We begin with a small helical binder of 91 residues, set against a DUF4325 domain-containing protein from Bacteroidota. Every structure and every binding outcome here is a model's computed estimate; nothing has been measured.

The target's sequence: METKNELIFKIMSYSQSPGPRYCDQGDDSGEDFYHSILNYKFYQAYNEKKTLIIDLDGPDGYASSFLDEAFGNLVYDFGKELVENILKVKSEEEPEWIEMLNDTYEEWEKRRKGGKAPKITIEHPEWYRFMNNKLTQKQWIHLSSGK
The starting binder's sequence: QSLLEQIKEALLERVEDRREFWEEEDENEDALKVVDEFEEVIESPESIEEFKEDLQELVEELLEKYKDPEVIELILYIYDEAEEIVEALLN

Structure prediction before any mutation:
């Protein structure tokens, strides 16, 4: 749903039962949500100069690891400052997620500054990253063959 | 302040952020060695041309030496960031 200044995405439209942290652990993972939906919605909001509203209400519930992975990757690719300026998370059914996500932003900003890449467990289409005021779409992380 | 000195100063600030993380938040000695290697390349050149050559040579050497995926991704992250900073200051 889109208005003049807002781009709205309901996680209910992605999954009624969001899954684990990584794709290799199960369906509808935080890794999958980030690389299939969240990255591109955030990019759209950035380009259109809109607030991105992610609505957490509706699904049966969340694992904290799902939310940590999805929103942590967002901070890793775009930086905490830009994410906090553009992203608004709605969680009226479970307000505690908002507070947990503030901790996620802090921890993943440290990780981003250090350069410790997020884990991927499958290959994904190229995704956007904001680095030194430059937005680029490419394969930022390569899947290791297990060694 | 010369352009080379501006480049060195900007990149050394990034080195400190990286060292802080790998010393305090995560225990990977090879990551710290990589950070140290990049610091040396940043400090030693006497021209921007020398710096670019030394940086590329270091990256090739490090990618041949380290096979830990976490360390490989760090090397690539540092290189990408360094190239972007250099380009921003040159333009």
């Amino acid at each position: 749903m889109e208005t003049k200044n807002e781009l709205i995405f309901k996680i209910m439209s992605y999954s009624q039962s969001p899954g684990p942290r990584y794709c290799d652990q199960g369906d509808d993972s935080g890794e999958d949500f980030y690389h299939s939906i969240l990255n591109y919605k955030f990019y759209q909001a950035y380009n259109e100069k809109k607030t991105l509203i992610i609505d957490l209400d509706g699904p049966d519930g969340y694992a904290s690891s799902f939310l940590d992975e999805a929103f942590g990757n967002l901070v890793y690719d775009f930086g905490k400052e830009l994410v906090e300026n553009i992203l608004k998370v709605k969680s009226e059914e479970e307000p505690e997620w908002i507070e947990m996500l503030n901790d996620t932003y802090e921890e993943w900003e440290k990780r981003r500054k250090g350069g410790k890449a997020p884990k991927i467990t499958i290959e994904h289409p190229e995704w956007y990253r904001f680095m030194n005021n430059k937005l680029t779409q490419k394969q930022w992380i390569h899947l290791s063959s297990g060694k | 302040q010369s352009l080379l000195e501006q480049i060195k100063e900007a990149l050394l600030e990034r080195v400190e952020d990286r060292r802080e993380f790998w010393e305090e938040e995560d225990e990977n000695e090879d990551a710290l060695k990589v950070v140290d290697e990049f610091e040396e390349v940043i400090e030693s050149p006497e021209s921007i041309e020398e710096f670019k050559e030394d940086l590329q040579e270091l990256v090739e050497e490090l990618l041949e030496k380290y096979k830990d995926p976490e360390v490989i991704e760090l090397i690539l992250y540092i290189y990408d960031e360094a190239e972007e900073i250099v380009e921003a200051l040159l333009n």

In the predicted complex, two binder helices meet the target. On the first helix, F21 lies against target residues K110, R111, G114 and K116, and the side chain of W22 hydrogen-bonds to the backbone of G114. D17 rests on K113 and R18 on G114, while E25 pairs its charge with K110 despite sitting near the like-charged E107. Just past this helix, D26 forms a salt bridge with K116.

On the fourth helix, E70 also pairs with K116, E73 rests against A117 and I141, and L74 covers G115. Y77 touches G115 and M131, and its side chain hydrogen-bonds to the backbone of R112. D80 pairs with K138 and E84 with K134. P69 and E81 make only light contact, with S144 and with M131 and N132. This design is our first baseline.

Should the triple substitution F21D, D26E and D80Q be avoided? Yes, predicted binding drops sharply, and the baseline stays. F21 offers a broad aromatic face to K110, R111, G114 and K116, D26 pairs with K116, and D80 pairs with K138. The model finds no placement of the mutant it trusts, so the new contacts are unknown. A likely factor is that D21 gives up the aromatic surface while Q80 gives up the charge facing K138, but the three changes can't be separated.

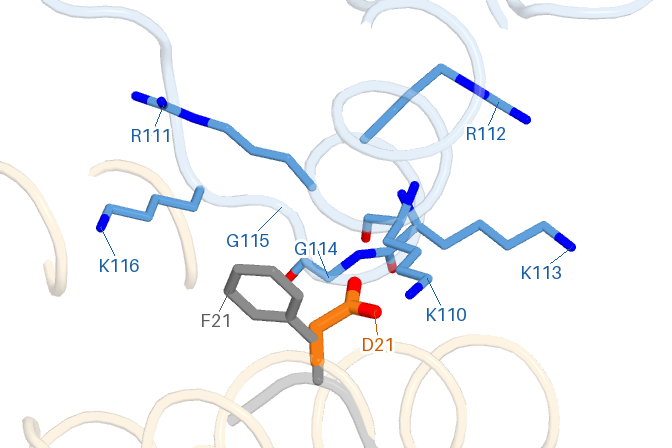
F21D, with the old side chain in gray, the new one in orange and target residues K110 to K116 in blue, the mutant being laid onto the earlier design's pose. Each close-up shows one of several predicted models, with close polar atoms joined by dashes; the discussion ignores those that don't recur across predictions.

Does the mutant with P69D, E70D and E73A still hold onto the target as well as the baseline? No, it is predicted to hold on much less well, and the baseline is kept. P69 only grazes S144, E70 pairs with K116, and E73 rests on A117 and I141. No reliable pose remains to show what replaces these contacts. D70 keeps its negative charge but is shorter, and A73 is shorter still, so lost reach may be part of the answer.

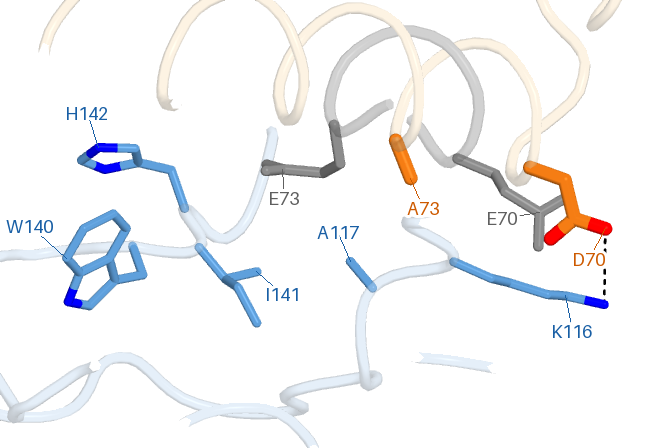
E70D and E73A, shown near target residues K116, A117, W140, I141 and H142.

Do R18K, E70L and E81Q together enhance binding to the target? No, the model expects a large reduction, so the baseline is unchanged. In it, R18 sits against G114, E70 pairs with K116, and E81 lightly meets M131 and N132. The mutant's position on the target is too uncertain to read. The clearest chemical loss is at E70, since leucine has no charge to offer K116, though this is an inference from a mixed set.

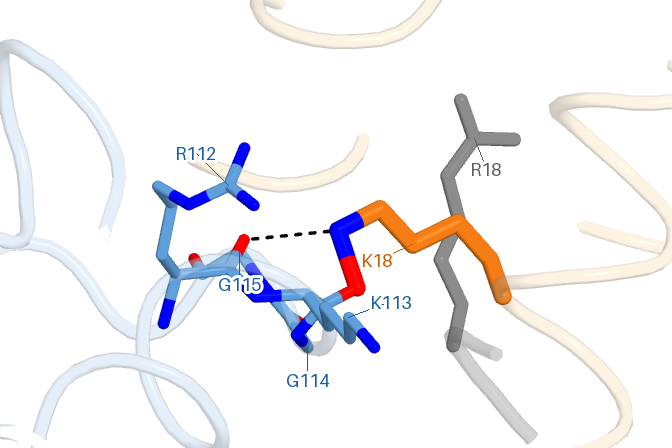
R18K, shown near target residues R112, K113, G114 and G115.

Determine whether binding rises when the baseline takes E70Q, D80V and E81G. No, it is predicted to fall a long way, and the baseline stands. E70 and D80 each pair with a target lysine, K116 and K138, while E81 makes light contact with M131 and N132. The model can't place the mutant with confidence. Neither Q70 nor V80 carries a charge, so two salt bridges can no longer form, which probably contributes. Glycine at 81 may also loosen the helix.

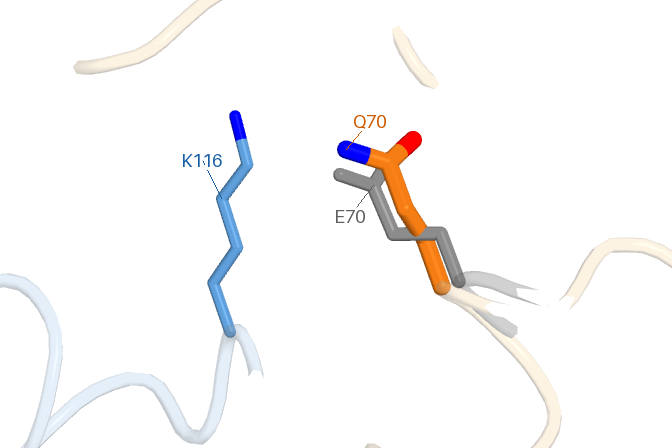
E70Q, laid onto the earlier design's pose, with target residue K116.

After E73T, D80N and E84M, is binding to the target going down? Yes, it goes down by a large margin in the prediction, and the baseline carries on. E73 rests on A117 and I141, D80 pairs with K138, and E84 touches N132 and pairs with K134. What the new side chains would do is unknown, because the predicted complex is not dependable. The loss of negative charge opposite K138 is a reasonable suspect, but not an isolated one.

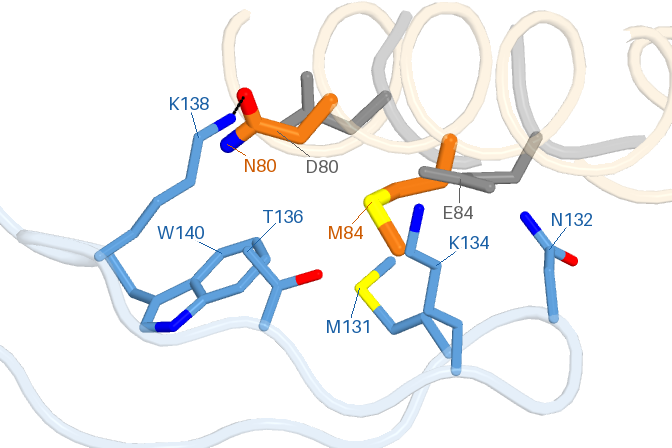
D80N and E84M, shown near target residues M131, N132, K134, T136, K138 and W140.

Should F21W, L74A and D80K be avoided as a set? Yes, predicted binding drops heavily, leaving the baseline in place. W21 is still aromatic but larger than the phenylalanine that lies along K110, R111, G114 and K116. A74 is smaller than the leucine covering G115. K80 puts a positive charge where D80 had paired with the positive K138, so repulsion there is a plausible cause. No trustworthy pose exists to test it.

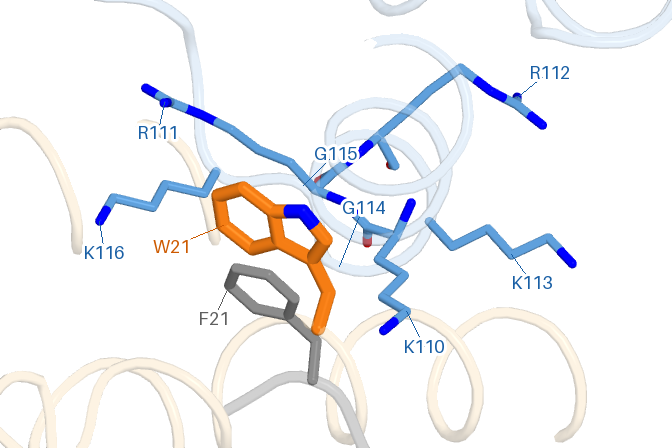
F21W, laid onto the earlier design's pose, with target residues K110 to K116.

Does the mutant carrying R18E, P69H and E81V hold onto the target as well as before? No, it is predicted to hold on far less well, and the baseline remains. R18 lies against G114, while P69 and E81 have only slight contacts, with S144 and with M131 and N132. The substitutions change charge, size and polarity at once. With no settled pose for the mutant, the contacts don't tell us which change matters.

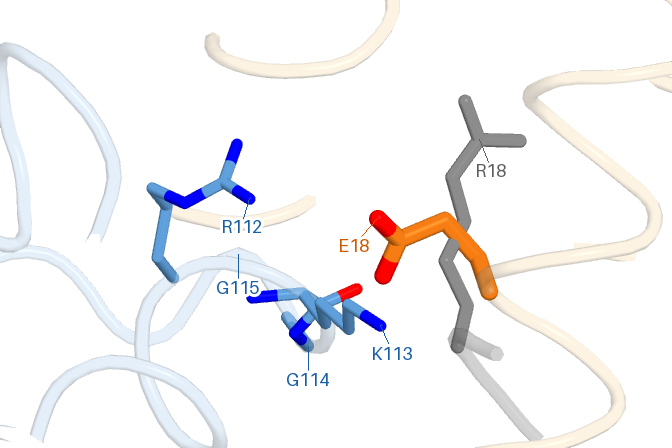
R18E, shown near target residues R112, K113, G114 and G115.

Does the combination F21Y, E81T and E84W enhance binding? No, the model predicts a strong reduction, and the baseline is retained. Y21 differs from F21 only by an added hydroxyl group, on a ring that meets K110, R111, G114 and K116. E81 has light contact with M131 and N132. W84 replaces a charged residue that touches N132 and pairs with K134. The bulk of tryptophan may fit poorly there, but the model gives no firm arrangement to confirm it.

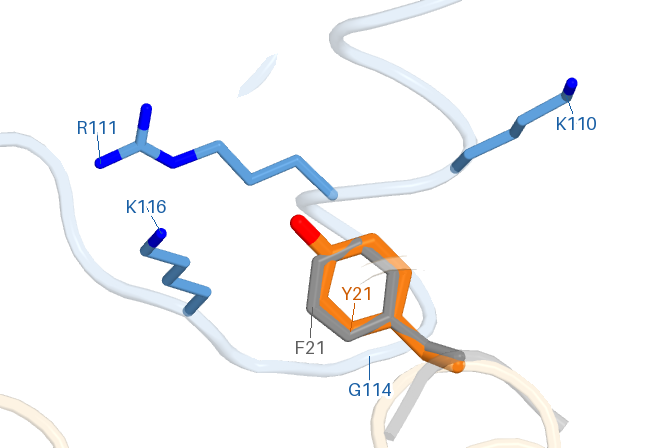
F21Y, shown near target residues K110, R111, G114 and K116.

Determine whether binding rises after R18F, E73V and L74E. No, a large fall is predicted, so the baseline doesn't move. R18 and L74 rest against neighbouring glycines, G114 and G115, and E73 lies on A117 and I141. The mutant's binding pose is left unresolved. E74 places a charge where an oily side chain had covered G115, which may cost something, but the other two substitutions could matter as much.

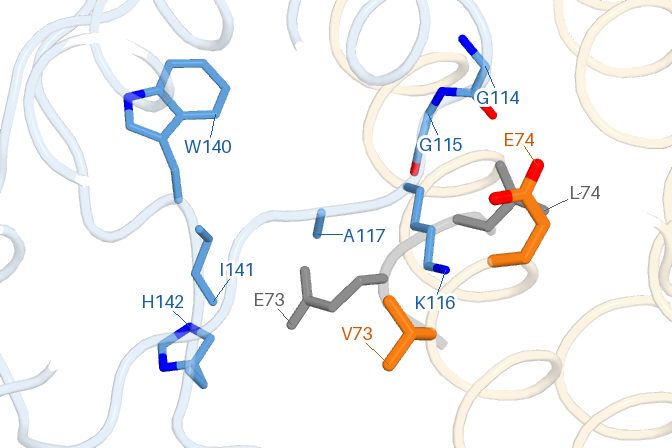
E73V and L74E, shown near target residues G114, G115, K116, A117, W140, I141 and H142.

Is binding going down after D80E, E81N and E84N? Yes, it is predicted to go down greatly, and the baseline is kept. E80 preserves the negative charge that D80 turns toward K138, on a longer side chain. N84 stays polar but can no longer form the salt bridge with K134, and N81 replaces a residue in light contact with M131 and N132. The model offers no dependable pose, and the contacts alone don't explain so large a loss.

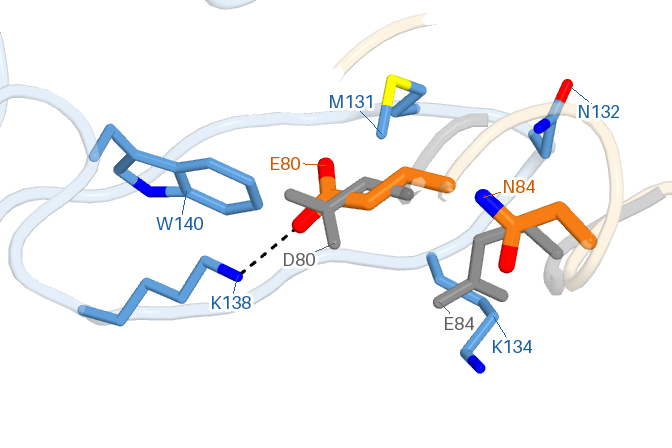
D80E and E84N, shown near target residues M131, N132, K134, K138 and W140.

Should P69E, D80E and E84N be avoided? No, this mutant is predicted to bind better, and it becomes the new baseline. P69 had only grazed S144; E69 now hydrogen-bonds to both its side chain and its backbone. E80 keeps the salt bridge with K138 and adds contact with M131 and W140, as its extra length might allow. N84 still touches N132 but loses the pairing with K134. D80E and E84N also appeared in the previous mutant, which fared badly with E81N instead of P69E. The pair is therefore not enough by itself, though we can't say whether E69 helps, N81 harms, or both.

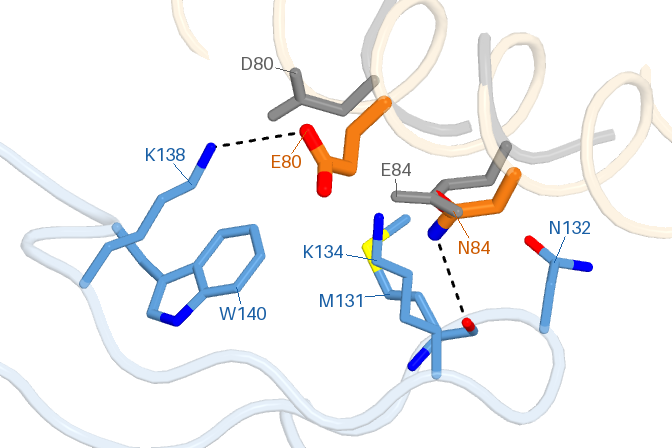
D80E and E84N, shown near target residues M131, N132, K134, K138 and W140.

Does the new baseline, given F21M, E73S and L74Y, hold onto the target as well as before? No, it is predicted to hold on much less well, and the baseline with E69, E80 and N84 stays. M21 is oily but lacks the ring that lies over K110, R111, G114 and K116. S73 is shorter than the glutamate resting on A117 and I141, and Y74 is bulkier than the leucine on G115. Poor fit is a fair guess, but no clear pose supports any one cause.

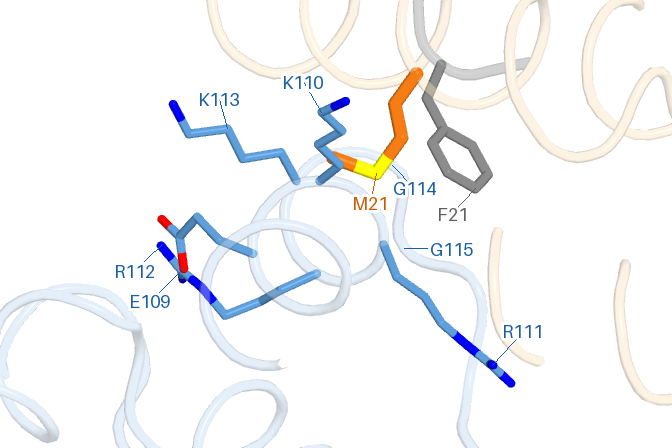
F21M, laid onto the earlier design's pose, with target residues E109 to G115.

Do D26L, Y77I and N84D enhance binding? No, the model predicts a severe reduction, and the baseline holds. D26 pairs with K116. Y77 rests on Y76, G115 and M131 while its side chain hydrogen-bonds to the backbone of R112, and N84 touches N132. The mutant has no confidently modelled interface. Still, L26 can't form a salt bridge and the side chain of I77 can't hydrogen-bond, so both losses probably count.

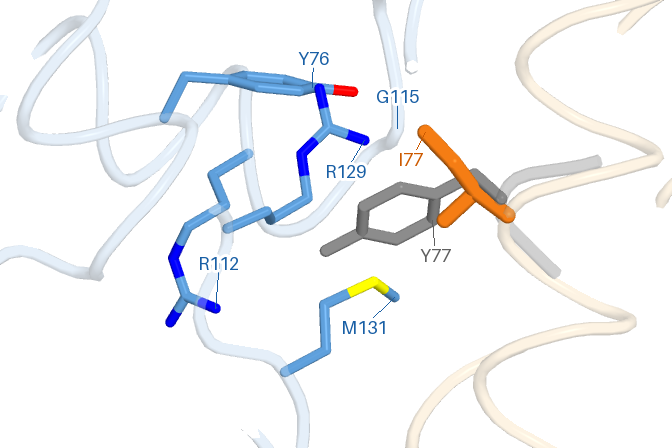
Y77I, laid onto the earlier design's pose, with target residues Y76, R112, G115, R129 and M131.

Determine whether binding rises after A10E, E16K and I85M. Yes, it is predicted to rise, and this mutant becomes the baseline. Positions 10 and 16 have no steady target contact before or after, and residue 85 keeps only a faint touch on N132. The visible gains lie elsewhere: R14 hydrogen-bonds to N132, the side chain of R18 to the backbone of K113, and the backbone of E81 to N132. E73 loses I141 but keeps A117. How the three substitutions lead to these shifts isn't clear from the contacts.

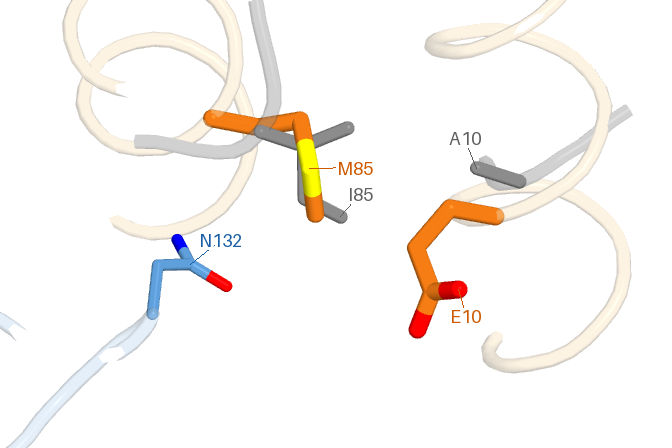
A10E and I85M, with target residue N132.

Is binding going down after R18M, K67E and E81A? Yes, it goes down in the prediction, plainly though not drastically, and the baseline stays. M18 still rests on G114 but loses the hydrogen bond to the backbone of K113, which its side chain can't make. K67 had a faint contact with K147, and E67 has none. A81 keeps its hydrogen bond to N132, as expected when the binder's backbone makes it. Y77 also loses Y76. The missing bond at 18 is a likely contributor, not a proven one.

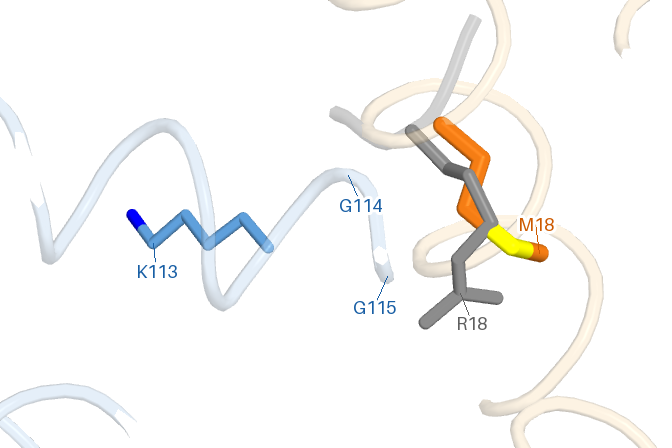
R18M, shown near target residues K113, G114 and G115.

Should E69L, L74W and N84T be avoided? Yes, predicted binding drops very far, and the baseline is unchanged. E69 hydrogen-bonds to S144, L74 covers G115, and N84 both touches M131 and N132 and hydrogen-bonds to N132. L69 has no polar group to offer S144, and W74 is much larger than leucine. Either could hurt, but the mutant's pose is too unsure to divide the blame.

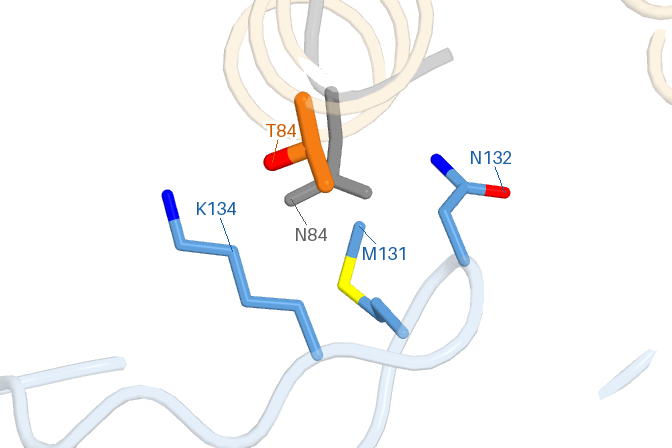
N84T, shown near target residues M131, N132 and K134.

Does the mutant with D26E, E73R and E87A still hold on as well as the baseline? No, it is predicted to hold on less well, by a plain margin, so the baseline remains. E26 keeps the contact and salt bridge with K116. R73 keeps A117 and even gains a side-chain hydrogen bond to the backbone of H142. A87, however, has no steady contact, where E87 had paired with K134, and E80 loses M131. The lost charge pair may outweigh the gain at 73.

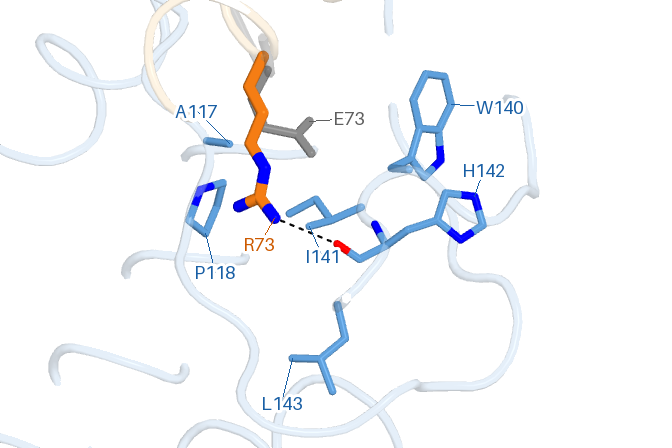
E73R, shown near target residues A117, P118, W140, I141, H142 and L143.

The best design overall is therefore the baseline that carries P69E, D80E and E84N together with A10E, E16K and I85M. It is predicted to bind far better than the starting design.

Its sequence: QSLLEQIKEELLERVKDRREFWEEEDENEDALKVVDEFEEVIESPESIEEFKEDLQELVEELLEKYKDEEVIELILYIYEEAENMVEALLN

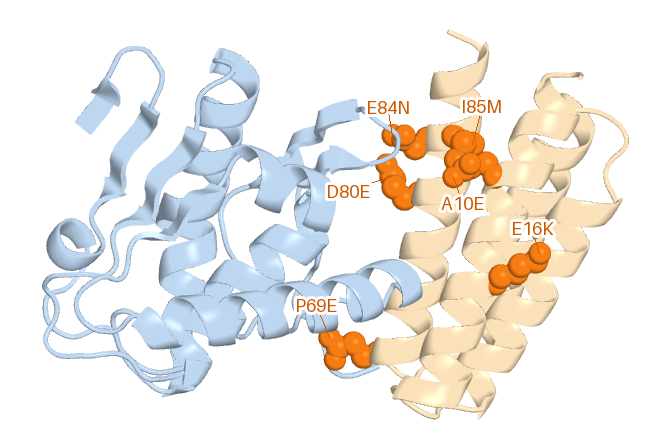
The whole final complex, with the target in pale blue, the binder in pale orange and the side chains that differ from the start as orange spheres.

What does this target want from a binder? Its site is rich in lysine and arginine, and the predictions favor acidic side chains placed to meet them: D26 and E70 at K116, E25 at K110, E80 at K138 and E87 at K134. At 80, every mutant without a negative charge fares badly, yet glutamate also appears in one that fails, so charge seems useful but not sufficient. At 70, even the shorter aspartate sits in a losing set.

Between the charges, the predictions favor keeping F21 and W22 as aromatic cover, L74 as a medium-sized oily residue on G115, and Y77 for both its ring and its hydrogen bond. W22 was never varied, so its case rests on contacts alone. Arginine at 18 can reach the backbone of K113, and none of its replacements appears in an improved mutant. Near the strand residue N132, polar N84 fits the best design, while E69 suits S144.

The things to avoid are uncharged or positive residues facing the lysines, and resized or charged replacements at 74. Changing F21 is also risky, even to another aromatic residue. These remain leanings, since substitutions always came in threes and no single one was tested alone.